# Reshaping a nanobody against a tail assembly protein

The surface this nanobody covered on its target, a tail assembly protein, was built from short stretches of helix and the loops beside them. Charged and polar side chains surrounded a small patch of isoleucine, alanine and glycine.

Target sequence (possibly a single domain): MTTNSPVVVTMKDIRACKMCSGGTRDFFRRHNMDWSKFLAEGLPEEQFIATGDAMAMQVVNKARERHGR

Starting nanobody: QVQLVESGGGSVQPGESLRLSCQASGRISSFIAMAWYRQAPGKQRELVARILSSGSTMYGDSAWGRFTISRDNTRNTVYLQMTSLNVEDTAVYYCNGVRYRGSSYTGIDQYWGRGTQVTVSS

The two are predicted to dock like this:
């Protein structure tokens, strides 16, 4: 059975993009993205894509690669 | 490409309500997300509300349960219902949309309206 669940972005994907944690936390605050939930379980790619941010899309692409997509 | 045009801004007194509209020239059902941002003089632009294609909504700290984002795909319009306005809500309000570039899902396009002024003063 093939699931169509969205790719979940985690800190692994942030690190794969070599982004600093300070800038990432500020980005989360500006977009009302839950930092604590992200650290605990990640966030669905849709939230990152919805920001329209080019760096957020880079992170999404790393997450997709990690999931074989 | 797609144009986003805001309307409904104006001058109101504290405690009053306004409803902002954002009309898209293309189908908003193709957007991953649509949002309202605002920028007050001397401040950074901040997220007010976002609605995802799923219908899920997200609100910035400034909304405080006073604002509601909604969409009408038939009219290609996104709304921001603002209630209990106060002077700190004075800003230019911008409509924003994000969608995939083409059918590949690897690129995204972001669209901004030119803004509509909301002024709250006694």
């Amino acid at each position: 059975m093939t699931t169509n669940s969205p790719v979940v972005v985690t800190m692994k994907d942030i690190r794969a993009c070599k982004m600093c944690s300070g800038g990432t936390r500020d980005f989360f605050r500006r977009h009302n993205m839950d930092w604590s939930k992200f650290l605990a379980e990640g966030l669905p790619e849709e939230q990152f894509i919805a920001t329209g941010d080019a760096m957020a899309m880079q992170v999404v692409n790393k997450a997709r690669e990690r999931h074989g997509r | 490409q797609v144009q986003l045009v805001e309307s409904g801004g104006g001058s109101v007194q504290p405690g009053e309500s306004l409803r902002l509209s954002c009309q898209a020239s293309g189908r908003i059902s193709s957007f991953i997300a649509m949002a309202w941002y605002r920028q007050a003089p001397g401040k950074q632009r901040e997220l007010v509300a976002r609605i995802l294609s799923s219908g899920s909504t997200m609100y910035g700290d400034s909304a405080w349960g006073r604002f509601t984002i909604s969409r009408d795909n038939t009219r290609n319009t996104v709304y921001l219902q603002m209630t209990s306005l106060n002077v700190e809500d004075t800003a230019v309000y911008y409509c924003n949309g994000v969608r995939y570039r083409g059918s590949s899902y690897t690129g995204i396009d972001q669209y901004w309206g030119r803004g509509t002024q909301v002024t709250v003063s006694s």

All structures and outcomes here were computed, and no affinity was measured. Numbering runs sequentially along each chain, without an antibody scheme. Each trial was built on and compared with the baseline, the best design up to that point.

## Valine in place of Tyr59

The nanobody's Tyr59, in the binding loop CDR2, hydrogen-bonded through its backbone to target Asn32. It would seem that valine left predicted affinity higher, and it entered the baseline. The bond survived, as it needs no particular side chain, but the contacts did not explain the gain.

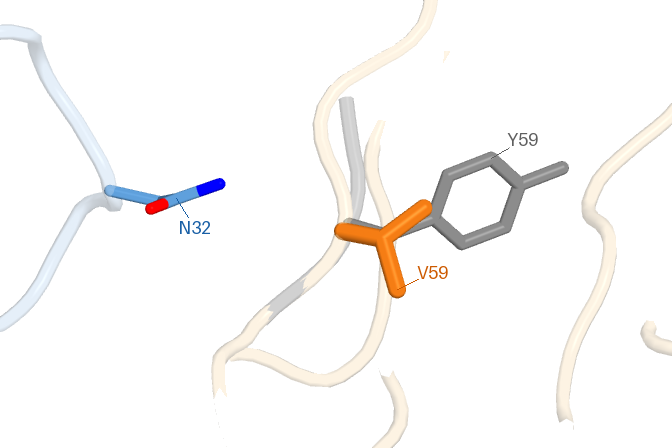
Valine in place of Tyr59 near Asn32, with the old side chain gray, the new one orange and target residues blue. Here and below, any dashes link polar atoms that lie close in one sampled model; the text follows the consensus of the predictions, so the two can differ.

## Phenylalanine in place of Tyr100

In CDR3, Tyr100 rested against target Ile49 and hydrogen-bonded to target Arg64. Carrying phenylalanine, the modelled complex appeared far less stable than the baseline. The ring still met Ile49, but the bond to Arg64 vanished, suggesting that the tyrosine hydroxyl mattered.

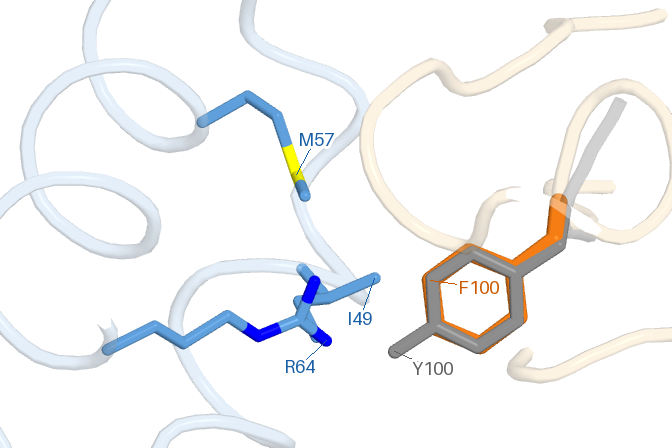
Phenylalanine in place of Tyr100, with target Ile49, Met57 and Arg64.

## Phenylalanine in place of Tyr105

Tyr105, also in CDR3, bonded to target Arg64 through its backbone. My read on phenylalanine here: probably a loss in predicted affinity. That bond remained, and the nanobody's Gln110 gained one to the backbone of target Gly52, so the cost had no evident source.

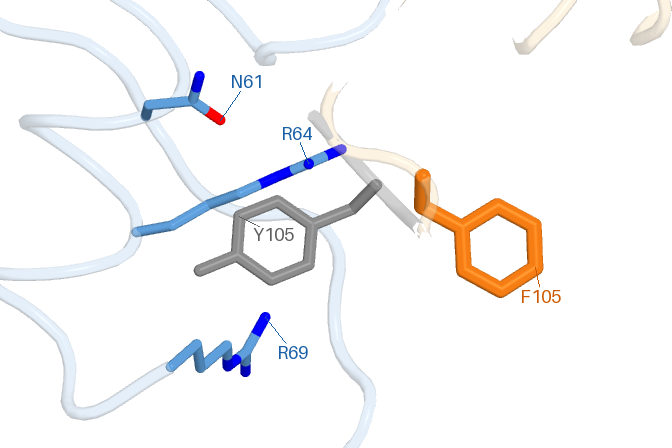
Phenylalanine in place of Tyr105, with target Asn61, Arg64 and Arg69.

## Lysine in place of Arg50

Arg50, in CDR2, hydrogen-bonded to target His31 and to the backbone of target Ala50, against which it also lay. Lysine seemed to leave predicted affinity much lower. No reliable binding position emerged. Positive charge alone was apparently insufficient, perhaps because lysine lacks arginine's flat tip with its spread of hydrogen-bond donors.

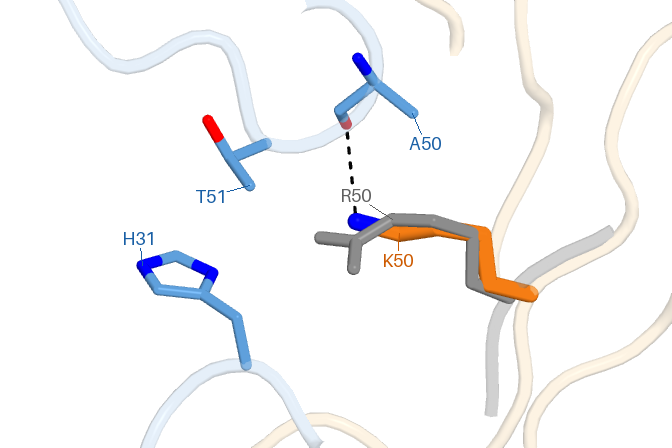
Lysine in place of Arg50, with target His31, Ala50 and Thr51.

## Glycine in place of Met58

Met58, in CDR2, leaned on target Gln47. With glycine, the computed complex looked much less stable than the baseline. Position 58 lost its hold and Arg50 its hydrogen bonds, although framework residues Tyr37 and Gln44 reached target His31 and Arg30, respectively. Removing the side chain may have left this strand unsupported.

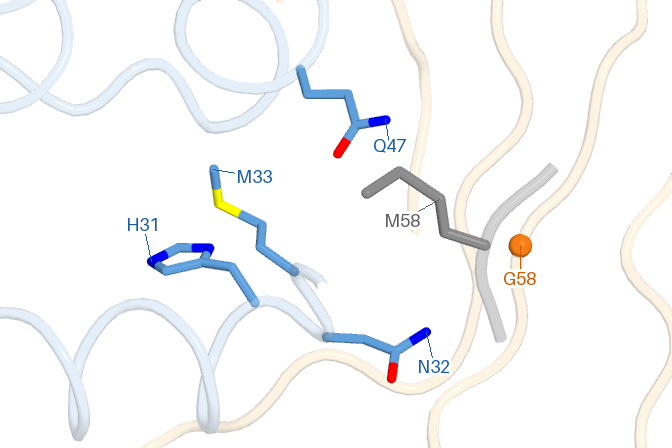
Glycine in place of Met58, with target His31, Asn32, Met33 and Gln47.

## Glycine, serine, lysine and tyrosine in place of Ile32, Ala33, Arg50 and Leu52

In CDR1, Ile32 and Ala33 touched target Ile49 and Ala50, respectively. Arg50 held target His31 and Ala50, while Leu52 in CDR2 grazed target Gln47 and Ala50. I read these replacements as a probable large loss in predicted affinity. The nanobody had no convincing placement. Lysine had done that alone, so the other replacements could not be judged.

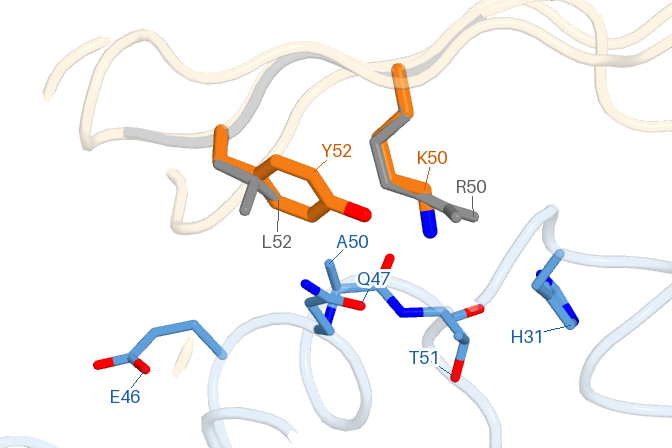
Lysine and tyrosine in place of Arg50 and Leu52, laid onto the baseline's pose, with target His31, Glu46, Gln47, Ala50 and Thr51.

## Alanine in place of Val98

Val98, in CDR3, sat against target Gly52. Alanine appeared to lower predicted affinity sharply. The complex could not be modelled with confidence. Glycine has no side chain to offer, so the nanobody probably had to supply the bulk here, and alanine fell short.

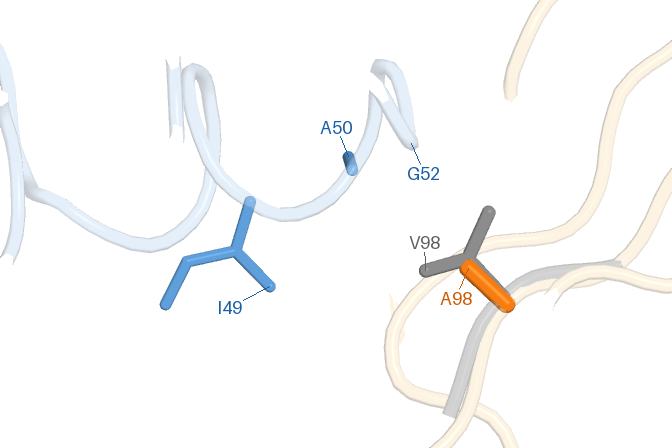
Alanine in place of Val98, laid onto the baseline's pose, with target Ile49, Ala50 and Gly52.

## Tyrosine in place of Arg50

This trial returned to Arg50 and its bonds to target His31 and Ala50. Carrying tyrosine, the modelled complex appeared far less stable than the baseline. Its arrangement was uncertain, and a rigid ring with one hydroxyl presumably could not imitate arginine's reach and bonding.

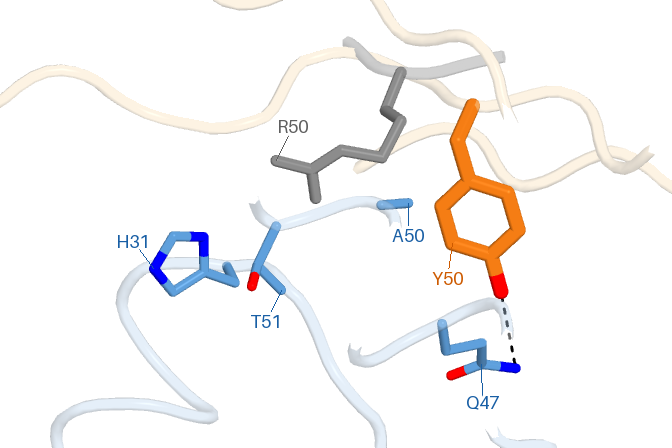
Tyrosine in place of Arg50, with target His31, Gln47, Ala50 and Thr51.

## Threonine in place of Val98

Threonine keeps the shape that Val98 presented to target Gly52, but trades a methyl for a hydroxyl. My read: probably a drop in predicted affinity. Thr98 met target Ala50 instead and bonded to its backbone, while Arg50 lost its hydrogen bonds and Ile32 left target Ile49. The hydroxyl may have competed with Arg50 for that backbone.

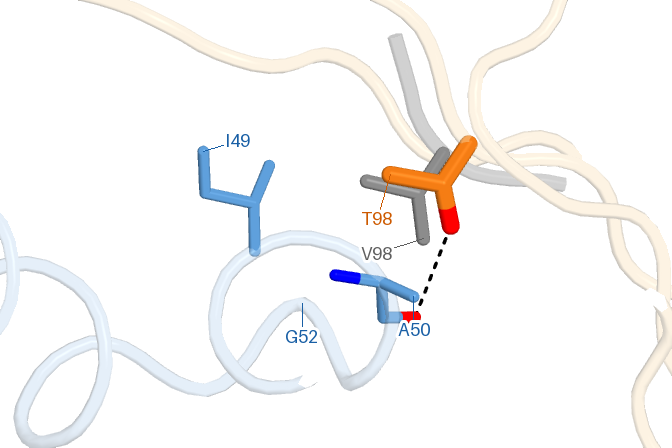
Threonine in place of Val98, with target Ile49, Ala50 and Gly52.

## Leucine in place of Arg50, and phenylalanine in place of Met58, Tyr100 and Ile108

Between them, these residues touched target His31, Gln47, Ile49, Ala50, Gly52 and Arg64, with CDR3's Ile108 covering Gly52. The replacements seemed to leave predicted affinity far lower. No dependable pose was found. Stripping the polar groups from Arg50 and Tyr100 was a plausible cause, though the effects could not be separated.

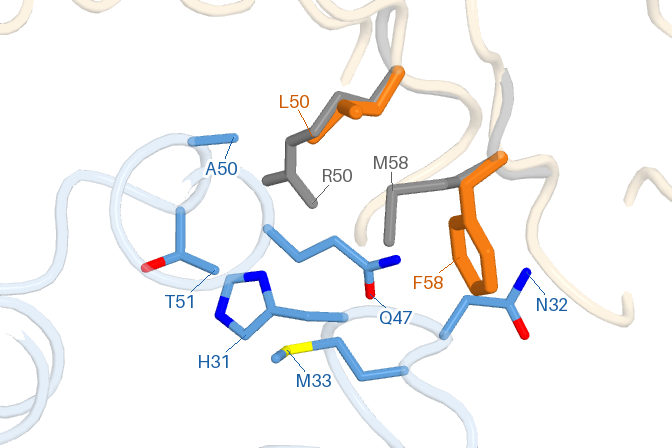
Leucine and phenylalanine in place of Arg50 and Met58, laid onto the baseline's pose, with target His31, Asn32, Met33, Gln47, Ala50 and Thr51.

## Glutamine in place of Tyr100

Tyr100 spanned target Ile49 and Arg64. With glutamine, the computed complex looked less stable than the baseline. Gln100 made no lasting contact, and Tyr105 lost its bond to Arg64. Together with the phenylalanine trial, this suggested that the site wanted both a ring and a polar tip.

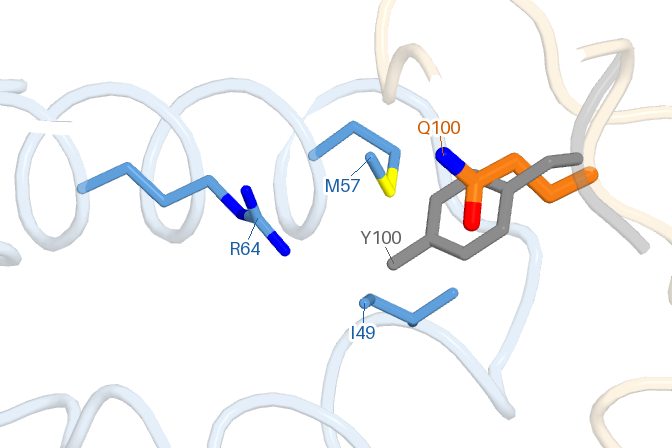
Glutamine in place of Tyr100, with target Ile49, Met57 and Arg64.

## Serine in place of Arg50, phenylalanine in place of Tyr100 and Tyr105, and threonine in place of Ile108

The old residues engaged target His31, Ile49, Ala50, Gly52 and Arg64. My read on this set: probably a heavy loss in predicted affinity. The nanobody found no clear seat. Each phenylalanine had been costly alone, and serine was likely too short to do Arg50's job.

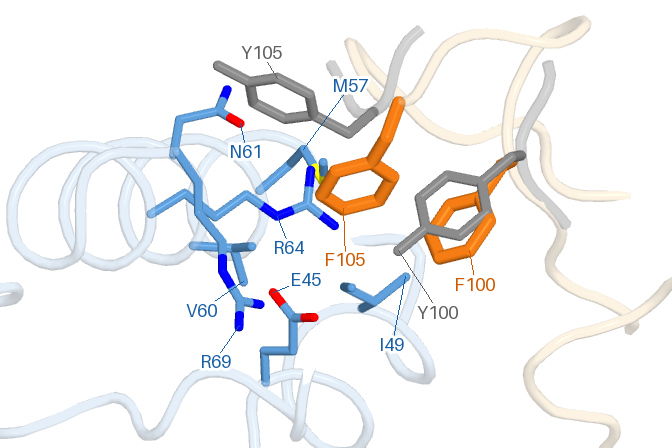
Phenylalanine in place of Tyr100 and Tyr105, laid onto the baseline's pose, with target Glu45, Ile49, Met57, Val60, Asn61, Arg64 and Arg69.

## Phenylalanine in place of Leu52

Leu52 only brushed target Gln47 and Ala50. It would seem that phenylalanine raised predicted affinity, and it joined Val59 in the baseline. The ring settled against target Glu46, Gln47 and Ala50, probably filling space that leucine had left open. In the framework, Tyr37 gained a hydrogen bond to target His31 and Gln44 one to target Arg29. Arg50 gave up its bond to His31, which was evidently dispensable in this setting.

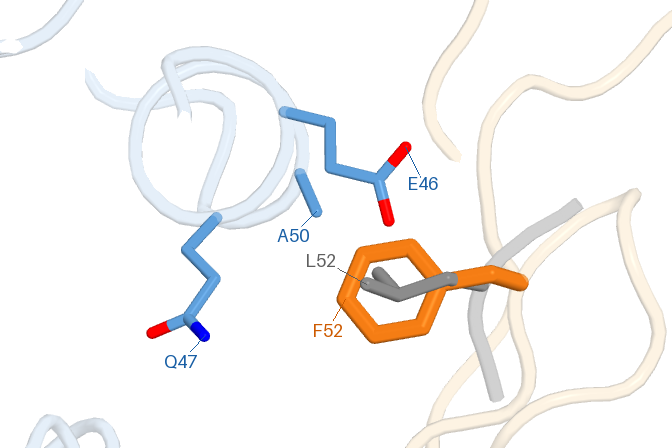
Phenylalanine in place of Leu52, with target Glu46, Gln47 and Ala50.

## Asparagine in place of Met58 and Gln110, histidine in place of Thr106, and glutamate in place of Gly107

Met58 lay on target Gln47 and Gln110 on target Gly52. In CDR3, Thr106 skimmed target Met57, Asn61 and Arg64, while Gly107 had no regular partner. Carrying these replacements, the modelled complex appeared more stable than the baseline, and all four were kept.

Asn58 hydrogen-bonded to the side chain and backbone of target Asn32. His106 bonded to target Asn61 through its own side chain and backbone, Asn110 bonded to the backbone of Gly52, and Glu107 stayed unengaged. Better polar pairing may have helped, but no single replacement could take the credit.

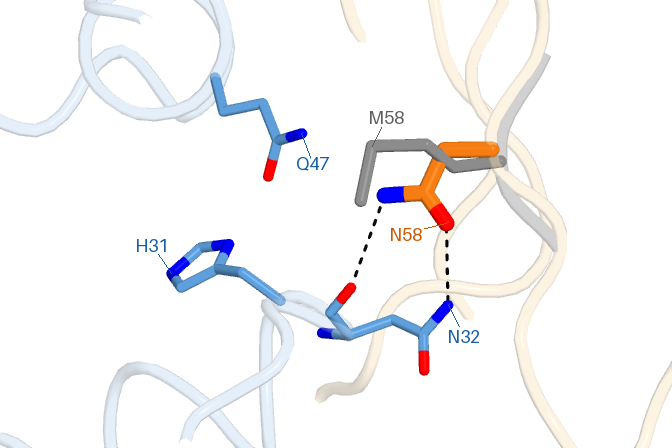
Asparagine in place of Met58, with target His31, Asn32 and Gln47.

## Aspartate in place of His106

His106 was hydrogen-bonded to target Asn61. I read aspartate as probably no real difference in predicted affinity, and histidine stayed. Asp106 made only glancing contact with target Met57, Asn61 and Arg64. The bonds to Asn61 may have contributed little, or negative charge near Arg64 may have offset their loss.

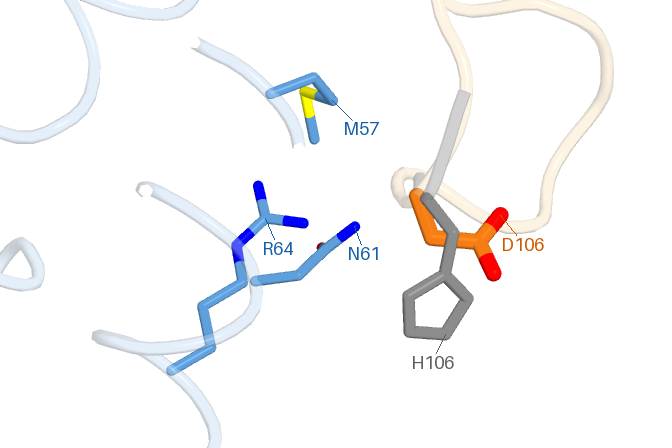
Aspartate in place of His106, with target Met57, Asn61 and Arg64.

## Glycine in place of Ser56, Asn58 and Asn110, and aspartate in place of Tyr105

Ser56, in CDR2, had no consistent contact, while Asn58, Tyr105 and Asn110 bonded to target Asn32, Arg64 and Gly52, respectively. These replacements seemed to leave predicted affinity much lower.

Asp105 formed a salt bridge with Arg64, but the asparagines' bonds disappeared and the nanobody shifted. Ile32 slid from target Ile49 to Ala50, Ala33 lost its contact, and Tyr37 lost its bond to target His31. The new charge pair apparently could not make up for the missing side chains and added flexibility.

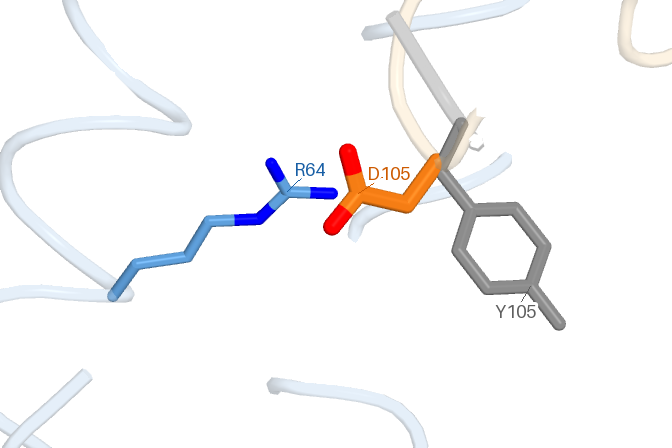
Aspartate in place of Tyr105 near target Arg64, with the earlier nanobody laid onto the new pose.

## Leucine, phenylalanine, serine and glutamine in place of Ile32, Tyr105, His106 and Asn110

These residues met target Ile49, Arg64, Asn61 and Gly52, in that order. With the replacements, the computed complex looked less stable than the baseline. Ser106 lost the bonds to Asn61, while the others kept their contacts and Leu32 added target Ala50. Phe105 was a suspect, having been costly alone, but this trial did not isolate it.

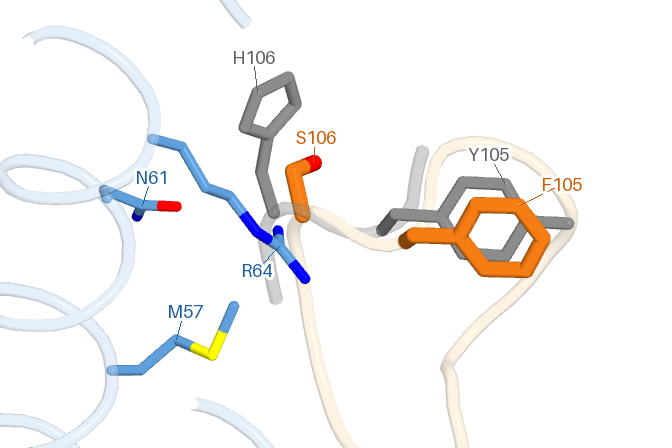
Phenylalanine and serine in place of Tyr105 and His106, with target Met57, Asn61 and Arg64.

## Isoleucine in place of Val98

Isoleucine adds one carbon to the valine that covered target Gly52. My read: probably a large loss in predicted affinity. Ile98 pressed on target Ile49 and Ala50 instead, Asn110 no longer lay snugly against Gly52, and Gln44 lost its bond to target Arg29. Even this little extra bulk seemed to disturb the fit.

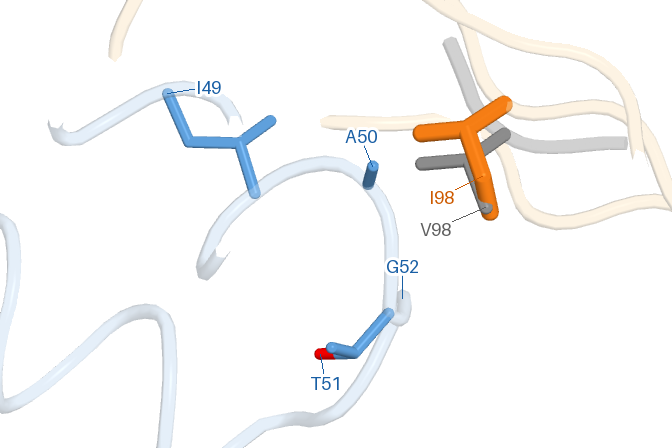
Isoleucine in place of Val98, with target Ile49, Ala50, Thr51 and Gly52.

## Tyrosine in place of Val98

Here a large ring took over Val98's spot against target Gly52. It would seem that tyrosine left predicted affinity far lower. No trustworthy arrangement emerged, most likely because there was too little room.

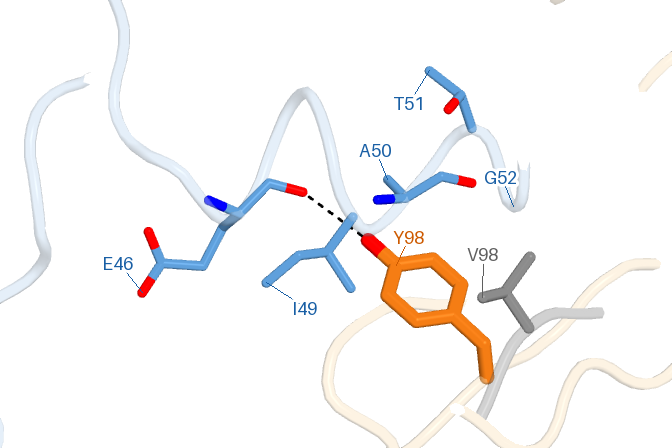
Tyrosine in place of Val98, with target Glu46, Ile49, Ala50, Thr51 and Gly52.

## What the target wanted from a binder

The best design carried Phe52, Asn58, Val59, His106, Glu107 and Asn110. It had a confidently modelled interface and was predicted to bind far better than the starting nanobody.

Final nanobody: QVQLVESGGGSVQPGESLRLSCQASGRISSFIAMAWYRQAPGKQRELVARIFSSGSTNVGDSAWGRFTISRDNTRNTVYLQMTSLNVEDTAVYYCNGVRYRGSSYHEIDNYWGRGTQVTVSS

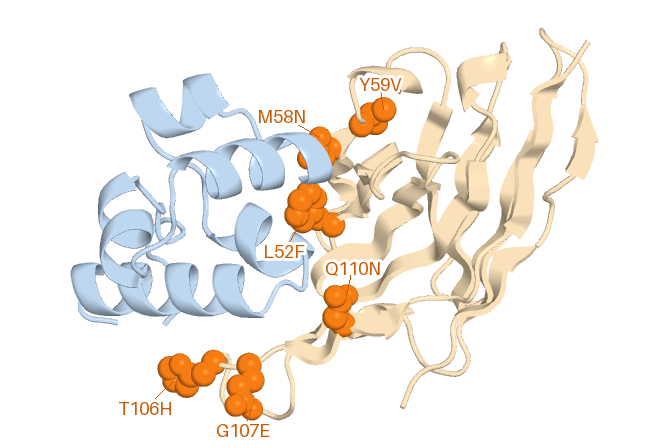
The final complex, with the target pale blue, the nanobody pale orange and the changed side chains as orange spheres.

The predictions favored a close fit over the target's Ile49, Ala50 and Gly52. That meant valine at nanobody position 98, where smaller, larger and more polar residues all fared worse, arginine at 50 to bond with Ala50's backbone, and phenylalanine at 52 against the same helix. Ile32, Ala33 and Ile108 completed the cover, though none was tested alone.

Around that patch, the predictions favored polar partners: Tyr100 for target Arg64, and Asn58 and Asn110, supported only as part of a group, for target Asn32 and Gly52. Framework residues Tyr37, Gln44, Glu46 and Leu47 met the target from Arg29 to His31. Positions 59 and 105 bonded through their backbones, yet preferred valine and tyrosine, respectively, while 106 accepted histidine or aspartate.

By these predictions, the things to avoid were replacing Arg50 or Val98, removing the hydroxyl of Tyr100 or Tyr105, and cutting position 58 back to glycine.